Edits to a nanobody directed at a Rhodobacterales lipoprotein

The starting design was a nanobody that sat against strands and loops of a Rhodobacterales lipoprotein, using all three complementarity-determining regions (CDRs). Nothing was measured in a laboratory: every structure and outcome was a computed prediction.

Target sequence: MILRIALACTLVATPLMATEWRLKEGDRPLNSSELEALAGRTLTFYDDGRSTYSAGGSFSYTYSPANGGGTAFGTYHIAEDGSICTRFRNGLGRCDLYVLNGTRMLLITETGERYPVRPE

Starting nanobody: QVQLQESGGGLVQAGGSLRLSCAASGSTFSKYRMGWYRQAPGKQRELVAVIEDESTNYADSVKGRFTISRDNAKNTVYLQMDSLRPEDTAVYYCNALFPILGQREYWGQGTQVTVSS

Folding the sequences together gives this model.
Amino acid sequence: MILRIALACTLVATPLMATEWRLKEGDRPLNSSELEALAGRTLTFYDDGRSTYSAGGSFSYTYSPANGGGTAFGTYHIAEDGSICTRFRNGLGRCDLYVLNGTRMLLITETGERYPVRPE
Amino acid sequence: QVQLQESGGGLVQAGGSLRLSCAASGSTFSKYRMGWYRQAPGKQRELVAVIEDESTNYADSVKGRFTISRDNAKNTVYLQMDSLRPEDTAVYYCNALFPILGQREYWGQGTQVTVSS
Repeated sequence: MILRIALACTLVATPLMATEWRLKEGDRPLNSSELEALAGRTLTFYDDGRSTYSAGGSFSYTYSPANGGGTAFGTYHIAEDGSICTRFRNGLGRCDLYVLNGTRMLLITETGERYPVRPE
Repeated sequence: QVQLQESGGGLVQAGGSLRLSCAASGSTFSKYRMGWYRQAPGKQRELVAVIEDESTNYADSVKGRFTISRDNAKNTVYLQMDSLRPEDTAVYYCNALFPILGQREYWGQGTQVTVSS
């Protein structure tokens, strides 16, 4: 008769180390409903580049005329840590965190750069 | 980080040709939008050409004369400049741009192109 050792694996998934987002005083990450509301929006950054979020997870970035115009296409999803992760068709990917600071919206990169979004 | 170094500038007569090279360091070169910009004395820096994947775009003033290309195996972007004119005289800068990072770009130090009449 084969001895079976019951391996009681406590399924403590090691939490994935979330990216350490470099927040400043007054930064509030967007909540779930605010993140879902990105669908259907185009956000314009102060350099006139534009991010467009579509229902169904399609994403595009349109370069300003000063940067030669044109559009990079891809997909996005909302990550577990509340960031927005994009993957472009060329395989390039990134995650960024949207925050509000007062009424100003900013995008924060994984390396801590801050990109203001123009008011609508 | 991406570091960029231009080469291939110099003095050339009008109607001549030059080929600029921009060597990039960094593991993600092939994924960046690469570009050439130029700045003549007393003028603002202006776009010359961009390449992203297989797509190219050119300033109107250089269309049909300049060709941007990329060799991903060598991490190098090129600007072939034909039918050069004195007004093409400028410092030429290579740049690397990530989508959404347009406010934060990587620039080379520049290479001088001088076109004599």

Numbering is sequential along each chain, not an antibody scheme, and residues belong to the nanobody unless marked as the target's. Arg33, Tyr37, Glu52, Asn57 and Leu97 gathered around the target loop spanning Tyr63 to Gly69, while Lys31 met target Asn90 and Leu92. In CDR3, Phe98 to Leu101 lay across target Tyr61, Phe88, Leu92, Arg94 and Tyr115, and Arg104 paired with target Glu113. This design was the initial reference, the running best against which each round was compared.

In round 1, Val50→Ile in CDR2 and Pro99→Leu in CDR3 made the predicted interaction suffer. Val50 had grazed target Asn67 and Gly68, while Pro99 had rested against target Tyr63 and Phe88, its backbone hydrogen-bonded to target Arg94. The variant could not be placed reliably, leaving the cause unresolved.

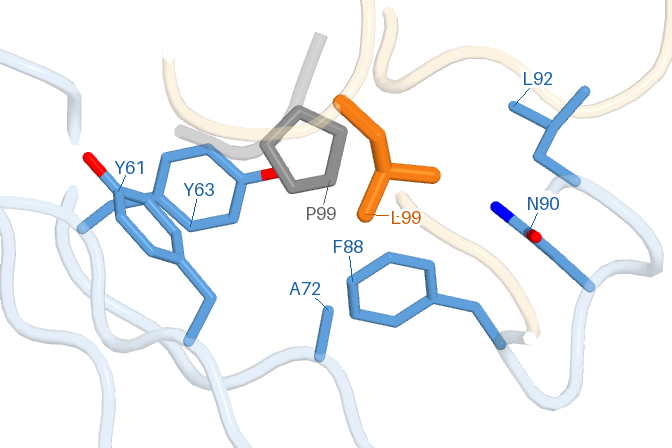
Pro99→Leu near target Tyr63, Phe88 and Leu92, with the old side chain gray, the new one orange and target residues blue. Throughout, dashed lines are the polar contacts of just the one model drawn; the text goes by what most predictions agree on, which may be fewer bonds.

Round 2 paired Phe98→Tyr with Pro99→Leu, and predicted binding was probably indistinguishable from the reference. The pose shifted: Tyr98 kept target Leu92 but left target Arg94, which Leu99 now lay against. Tyr37 and Glu52 lost their hydrogen bonds, perhaps offset by new contacts from Leu47 and Leu101. Neither edit was kept.

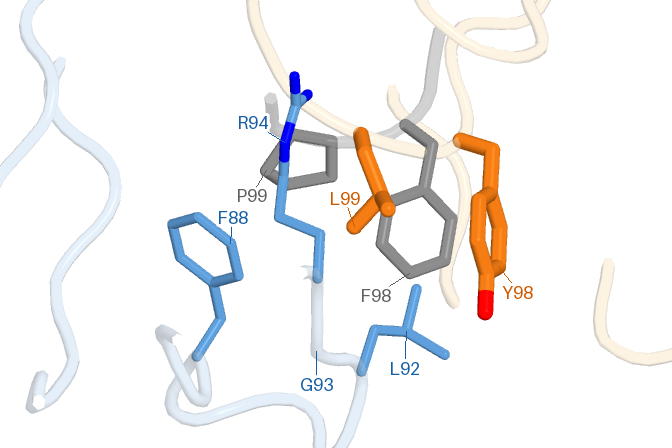
Phe98→Tyr and Pro99→Leu near target Phe88, Leu92 and Arg94, with the old binder overlaid on the new pose.

Gln103→Val, in round 3, seemed not to matter for predicted binding and was not kept. The CDR3 glutamine had leaned on target Tyr115, whereas valine found no lasting partner, suggesting that this contact contributed little.

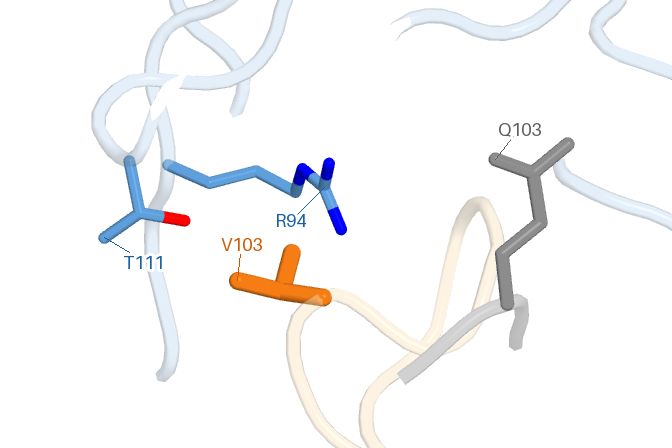
Gln103→Val near target Arg94 and Thr111, with the old binder overlaid on the new pose.

With Glu52→Arg and Arg104→Lys in round 4, the modelled interaction suffered. Glu52 in CDR2 had hydrogen-bonded to target Tyr63, and Arg104 had formed the salt bridge to target Glu113. Arginine cannot accept a hydrogen bond as glutamate does, but no dependable pose emerged to support that explanation.

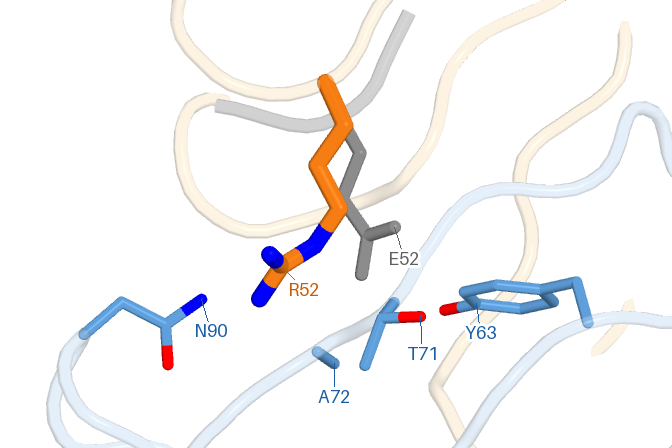
Glu52→Arg near target Tyr63, Ala72 and Asn90.

Round 5 tested Phe98→Glu alone, giving predicted binding probably tighter than the reference. The phenyl ring had lain against target Leu92 and Arg94; glutamate formed a salt bridge with that arginine. Charge pairing apparently suited this spot better, although Arg104 now sat near the same positive charge. This variant became the reference.

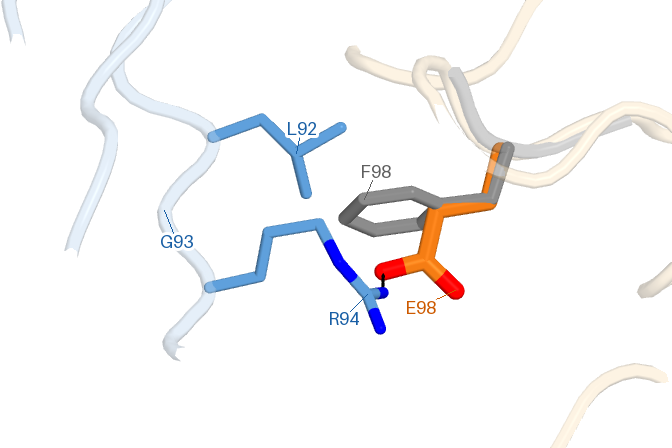
Phe98→Glu near target Leu92, Gly93 and Arg94.

Val50→Asp, in round 6, seemed to hurt predicted binding severely. Valine had rested on target Gly68, and the variant had no reliable pose. Burying a carboxylate against this loop without a positive partner was plausibly costly.

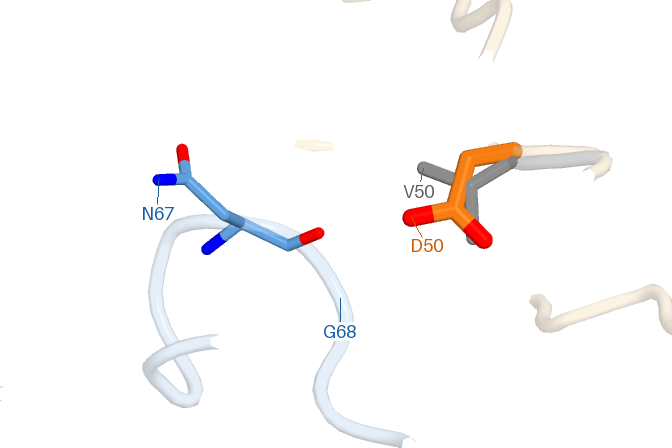
Val50→Asp near target Asn67 and Gly68, with the variant overlaid on the earlier pose.

Round 7 combined Ile100→Gly, Leu101→Pro and Arg104→Lys in CDR3, and the predicted interaction benefited greatly. Ile100 had contacted target Phe59, Tyr61, Phe88 and Arg94; glycine instead made a backbone hydrogen bond to target Tyr61. Position 101 moved from target Thr109 and Tyr115 onto target Phe45, Tyr61 and Leu107, and its backbone, like that of Pro99, bonded to target Arg94. Gln103 gained target Asp47 and Tyr63, while the salt bridges from positions 98 and 104 lapsed. Flexible glycine beside rigid proline may have let the loop fit the strands more closely, though no edit was isolated. All three entered the reference.

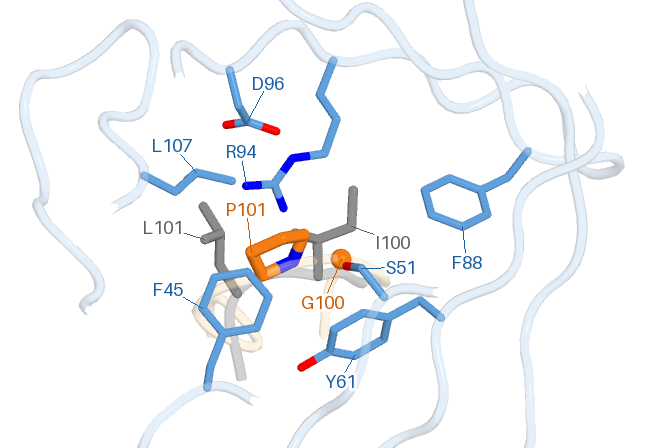
Ile100→Gly and Leu101→Pro near target Phe45, Tyr61, Arg94 and Leu107.

Ser30→Pro in CDR1 and Gln103→Arg, in round 8, left predicted binding probably looser than the reference. Ser30 had been peripheral, but Gln103 had hydrogen-bonded to target Asp47, Ser64 and Asn67 while lying against target Tyr61 and Tyr63. Arginine only brushed this site, suggesting that the shorter, neutral amide fitted better.

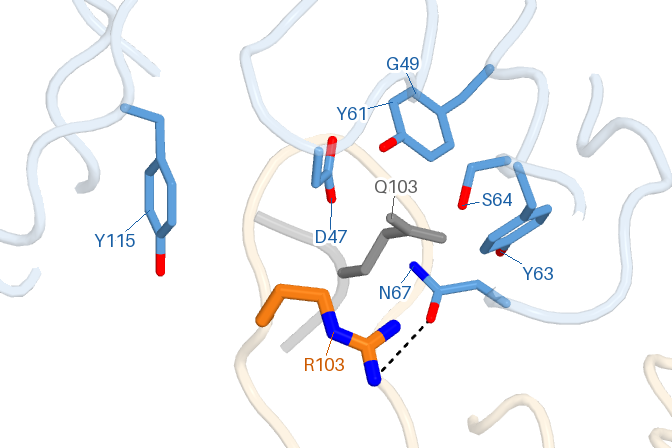
Gln103→Arg near target Asp47, Tyr61, Ser64 and Asn67.

In round 9, Arg33→Leu and Pro101→Gln appeared to damage modelled binding badly. Leucine in CDR1 still touched target Tyr63 but could not reproduce arginine's hydrogen bonds to the target backbone at Asn67 and Gly69. Gln101 bonded to target Asp47 and Tyr61 yet left target Leu107, and Glu52 lost its hold. The new polar contacts apparently did not compensate.

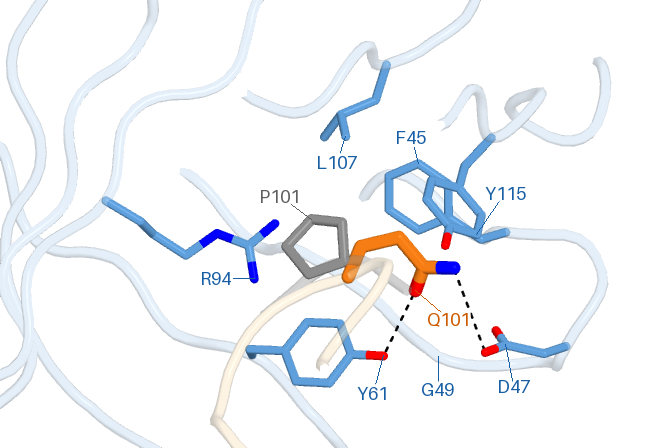
Pro101→Gln near target Phe45, Asp47, Tyr61 and Leu107.

Round 10 introduced Lys31→Arg, Arg33→Ile and Gly100→Ile, and the predicted interaction suffered heavily. Lys31 had contacted target Asn90 to Leu92. No trustworthy pose was obtained, but isoleucine would lack the hydrogen-bond donors of Arg33 and might crowd target Tyr61 at position 100.

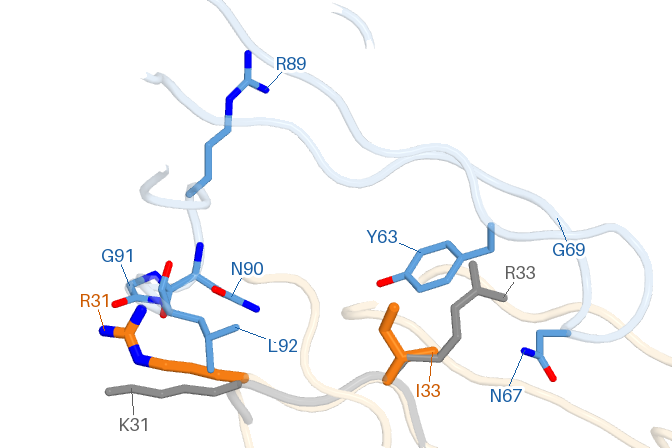
Lys31→Arg and Arg33→Ile near target Tyr63, Asn67 and Asn90, with the variant overlaid on the earlier pose.

With Glu98→Ser, Gly100→Ser and Gln103→Tyr in round 11, computed binding was probably far looser than the reference. Glu98 had touched target Leu92, and Gly100 had bonded to target Tyr61. The variant's placement was uncertain; a bulky ring disrupting the polar network of Gln103 was one possible cause.

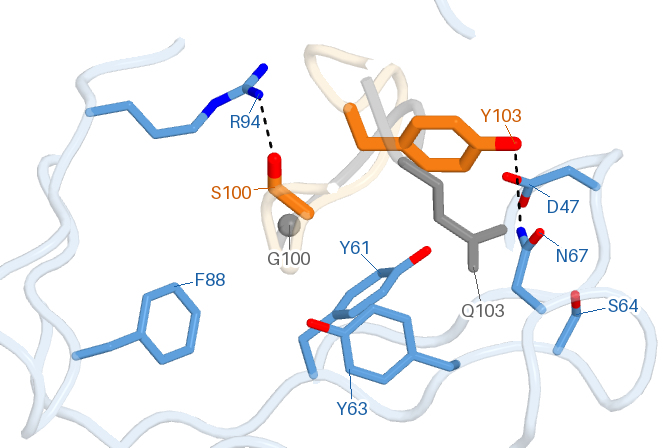
Gly100→Ser and Gln103→Tyr near target Asp47, Tyr61, Tyr63 and Arg94.

Asn57→Gln, Leu97→Thr and Pro101→Leu, in round 12, seemed to hurt predicted binding greatly. Gln57 in CDR2 touched target Gly68 without asparagine's hydrogen bond, and the smaller Thr97 lost target Tyr63 and Asn67. Leu101 retained proline's partners and added target Tyr115, but Tyr37, Pro99 and Gly100 lost their earlier hydrogen bonds. The damage may therefore have been spread across the interface.

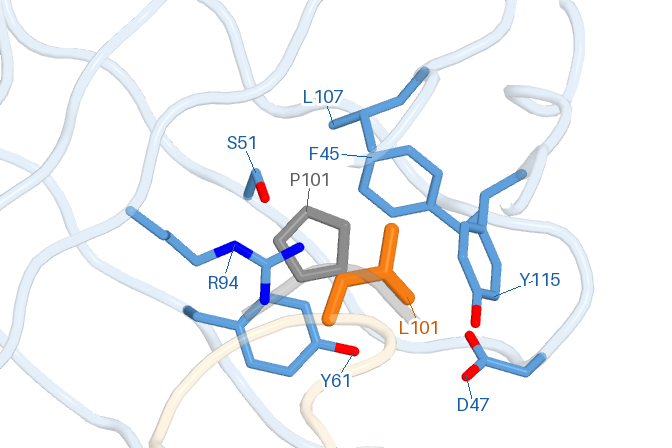
Pro101→Leu near target Phe45, Tyr61, Leu107 and Tyr115.

In round 13, Arg33→Ile, Gln103→Pro and Lys104→Ser made the modelled interaction suffer sharply. Lys104 had only skimmed target Thr111 and Glu113, whereas Arg33 and Gln103 had both hydrogen-bonded to the target loop around Asn67. Their removal was the likelier cause, though no reliable pose was available.

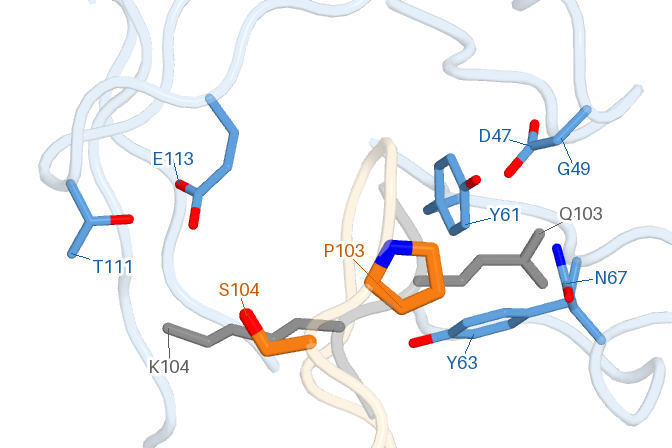
Gln103→Pro and Lys104→Ser near target Asp47, Asn67, Thr111 and Glu113.

Round 14 brought Phe29→Val in CDR1 and Glu105→Asp in CDR3, with predicted binding probably tighter than the reference. Of the old residues, only Glu105 had grazed the target, at Asn67; neither new one made a persistent contact, and Lys31 left target Leu92. The contacts did not explain the gain. Both edits joined the reference.

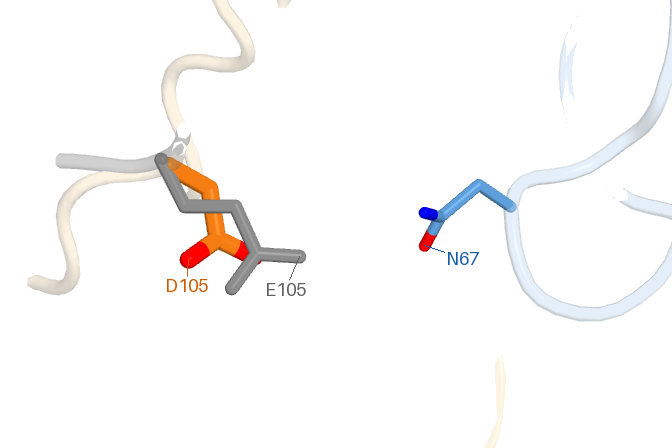
Glu105→Asp near target Asn67.

Ser30→Ala, Glu52→Tyr and Leu97→Phe, in round 15, appeared very harmful to predicted binding. Ala30 took over from Lys31 in bonding to target Asn90. Tyr52 exchanged target Tyr63 for target Ala72 and Asn90, while Phe97 lost leucine's contacts. The larger rings may have fitted poorly around target Tyr63.

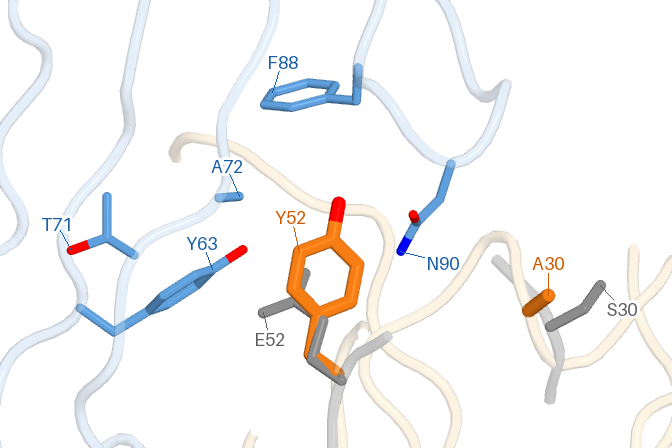
Ser30→Ala and Glu52→Tyr near target Tyr63, Ala72 and Asn90.

With Gly100→Lys alone in round 16, the predicted interaction suffered greatly. Glycine had sat lightly against target Tyr61, Phe88 and Arg94. Lysine added contacts, including a hydrogen bond to target Thr86, but placed positive charge beside target Arg94, and Pro99 and Gln103 lost hydrogen bonds. Repulsion and crowding probably outweighed the additions.

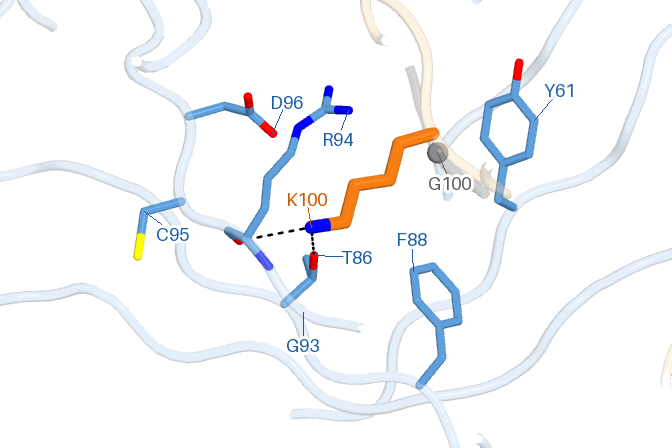
Gly100→Lys near target Tyr61, Thr86, Phe88 and Arg94.

In round 17, Ser30→Tyr and Leu97→Phe gave computed binding probably looser than the reference. Tyr30 found no stable partner. Where leucine had nestled against target Tyr63 and Asn67, phenylalanine merely brushed the latter, and Gln103 came away from target Tyr61 and Tyr63. This again suggested a poor fit for a ring at position 97.

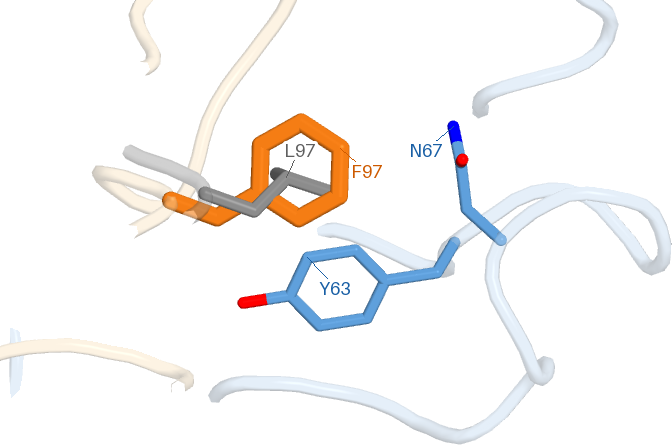
Leu97→Phe near target Tyr63 and Asn67.

The best design overall came from round 14 and carried Phe29→Val, Phe98→Glu, Ile100→Gly, Leu101→Pro, Arg104→Lys and Glu105→Asp. It was predicted to bind far better than the start, with a confidently modelled interface that included salt bridges from Glu98 to target Arg94 and from Lys104 to target Glu113.

Final nanobody: QVQLQESGGGLVQAGGSLRLSCAASGSTVSKYRMGWYRQAPGKQRELVAVIEDESTNYADSVKGRFTISRDNAKNTVYLQMDSLRPEDTAVYYCNALEPGPGQKDYWGQGTQVTVSS

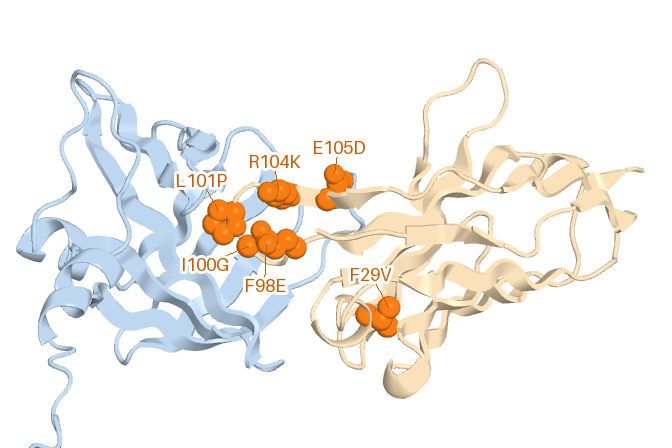
The final complex, with the target pale blue, the nanobody pale orange and side chains that differ from the start as orange spheres.

The predictions favored a binder that held two neighboring surfaces. At the target loop from Tyr63 to Gly69, they favored hydrogen-bonding side chains at Arg33, Tyr37, Glu52, Asn57 and Gln103, supported by modest aliphatic ones at Val50 and Leu97. On the strands, they favored a compact Pro99, Gly100, Pro101 segment covering target Phe45, Tyr61, Phe88, Leu92 and Leu107 while offering its backbone to target Arg94, with an acid at position 98 and a base at 104. They disfavored aspartate at 50 and lysine at 100. Less certainly, because those edits came in combinations, they also disfavored aromatic rings at 52 or 97, aliphatic replacements for Arg33, and changes to Gln103 once its hydrogen bonds had formed.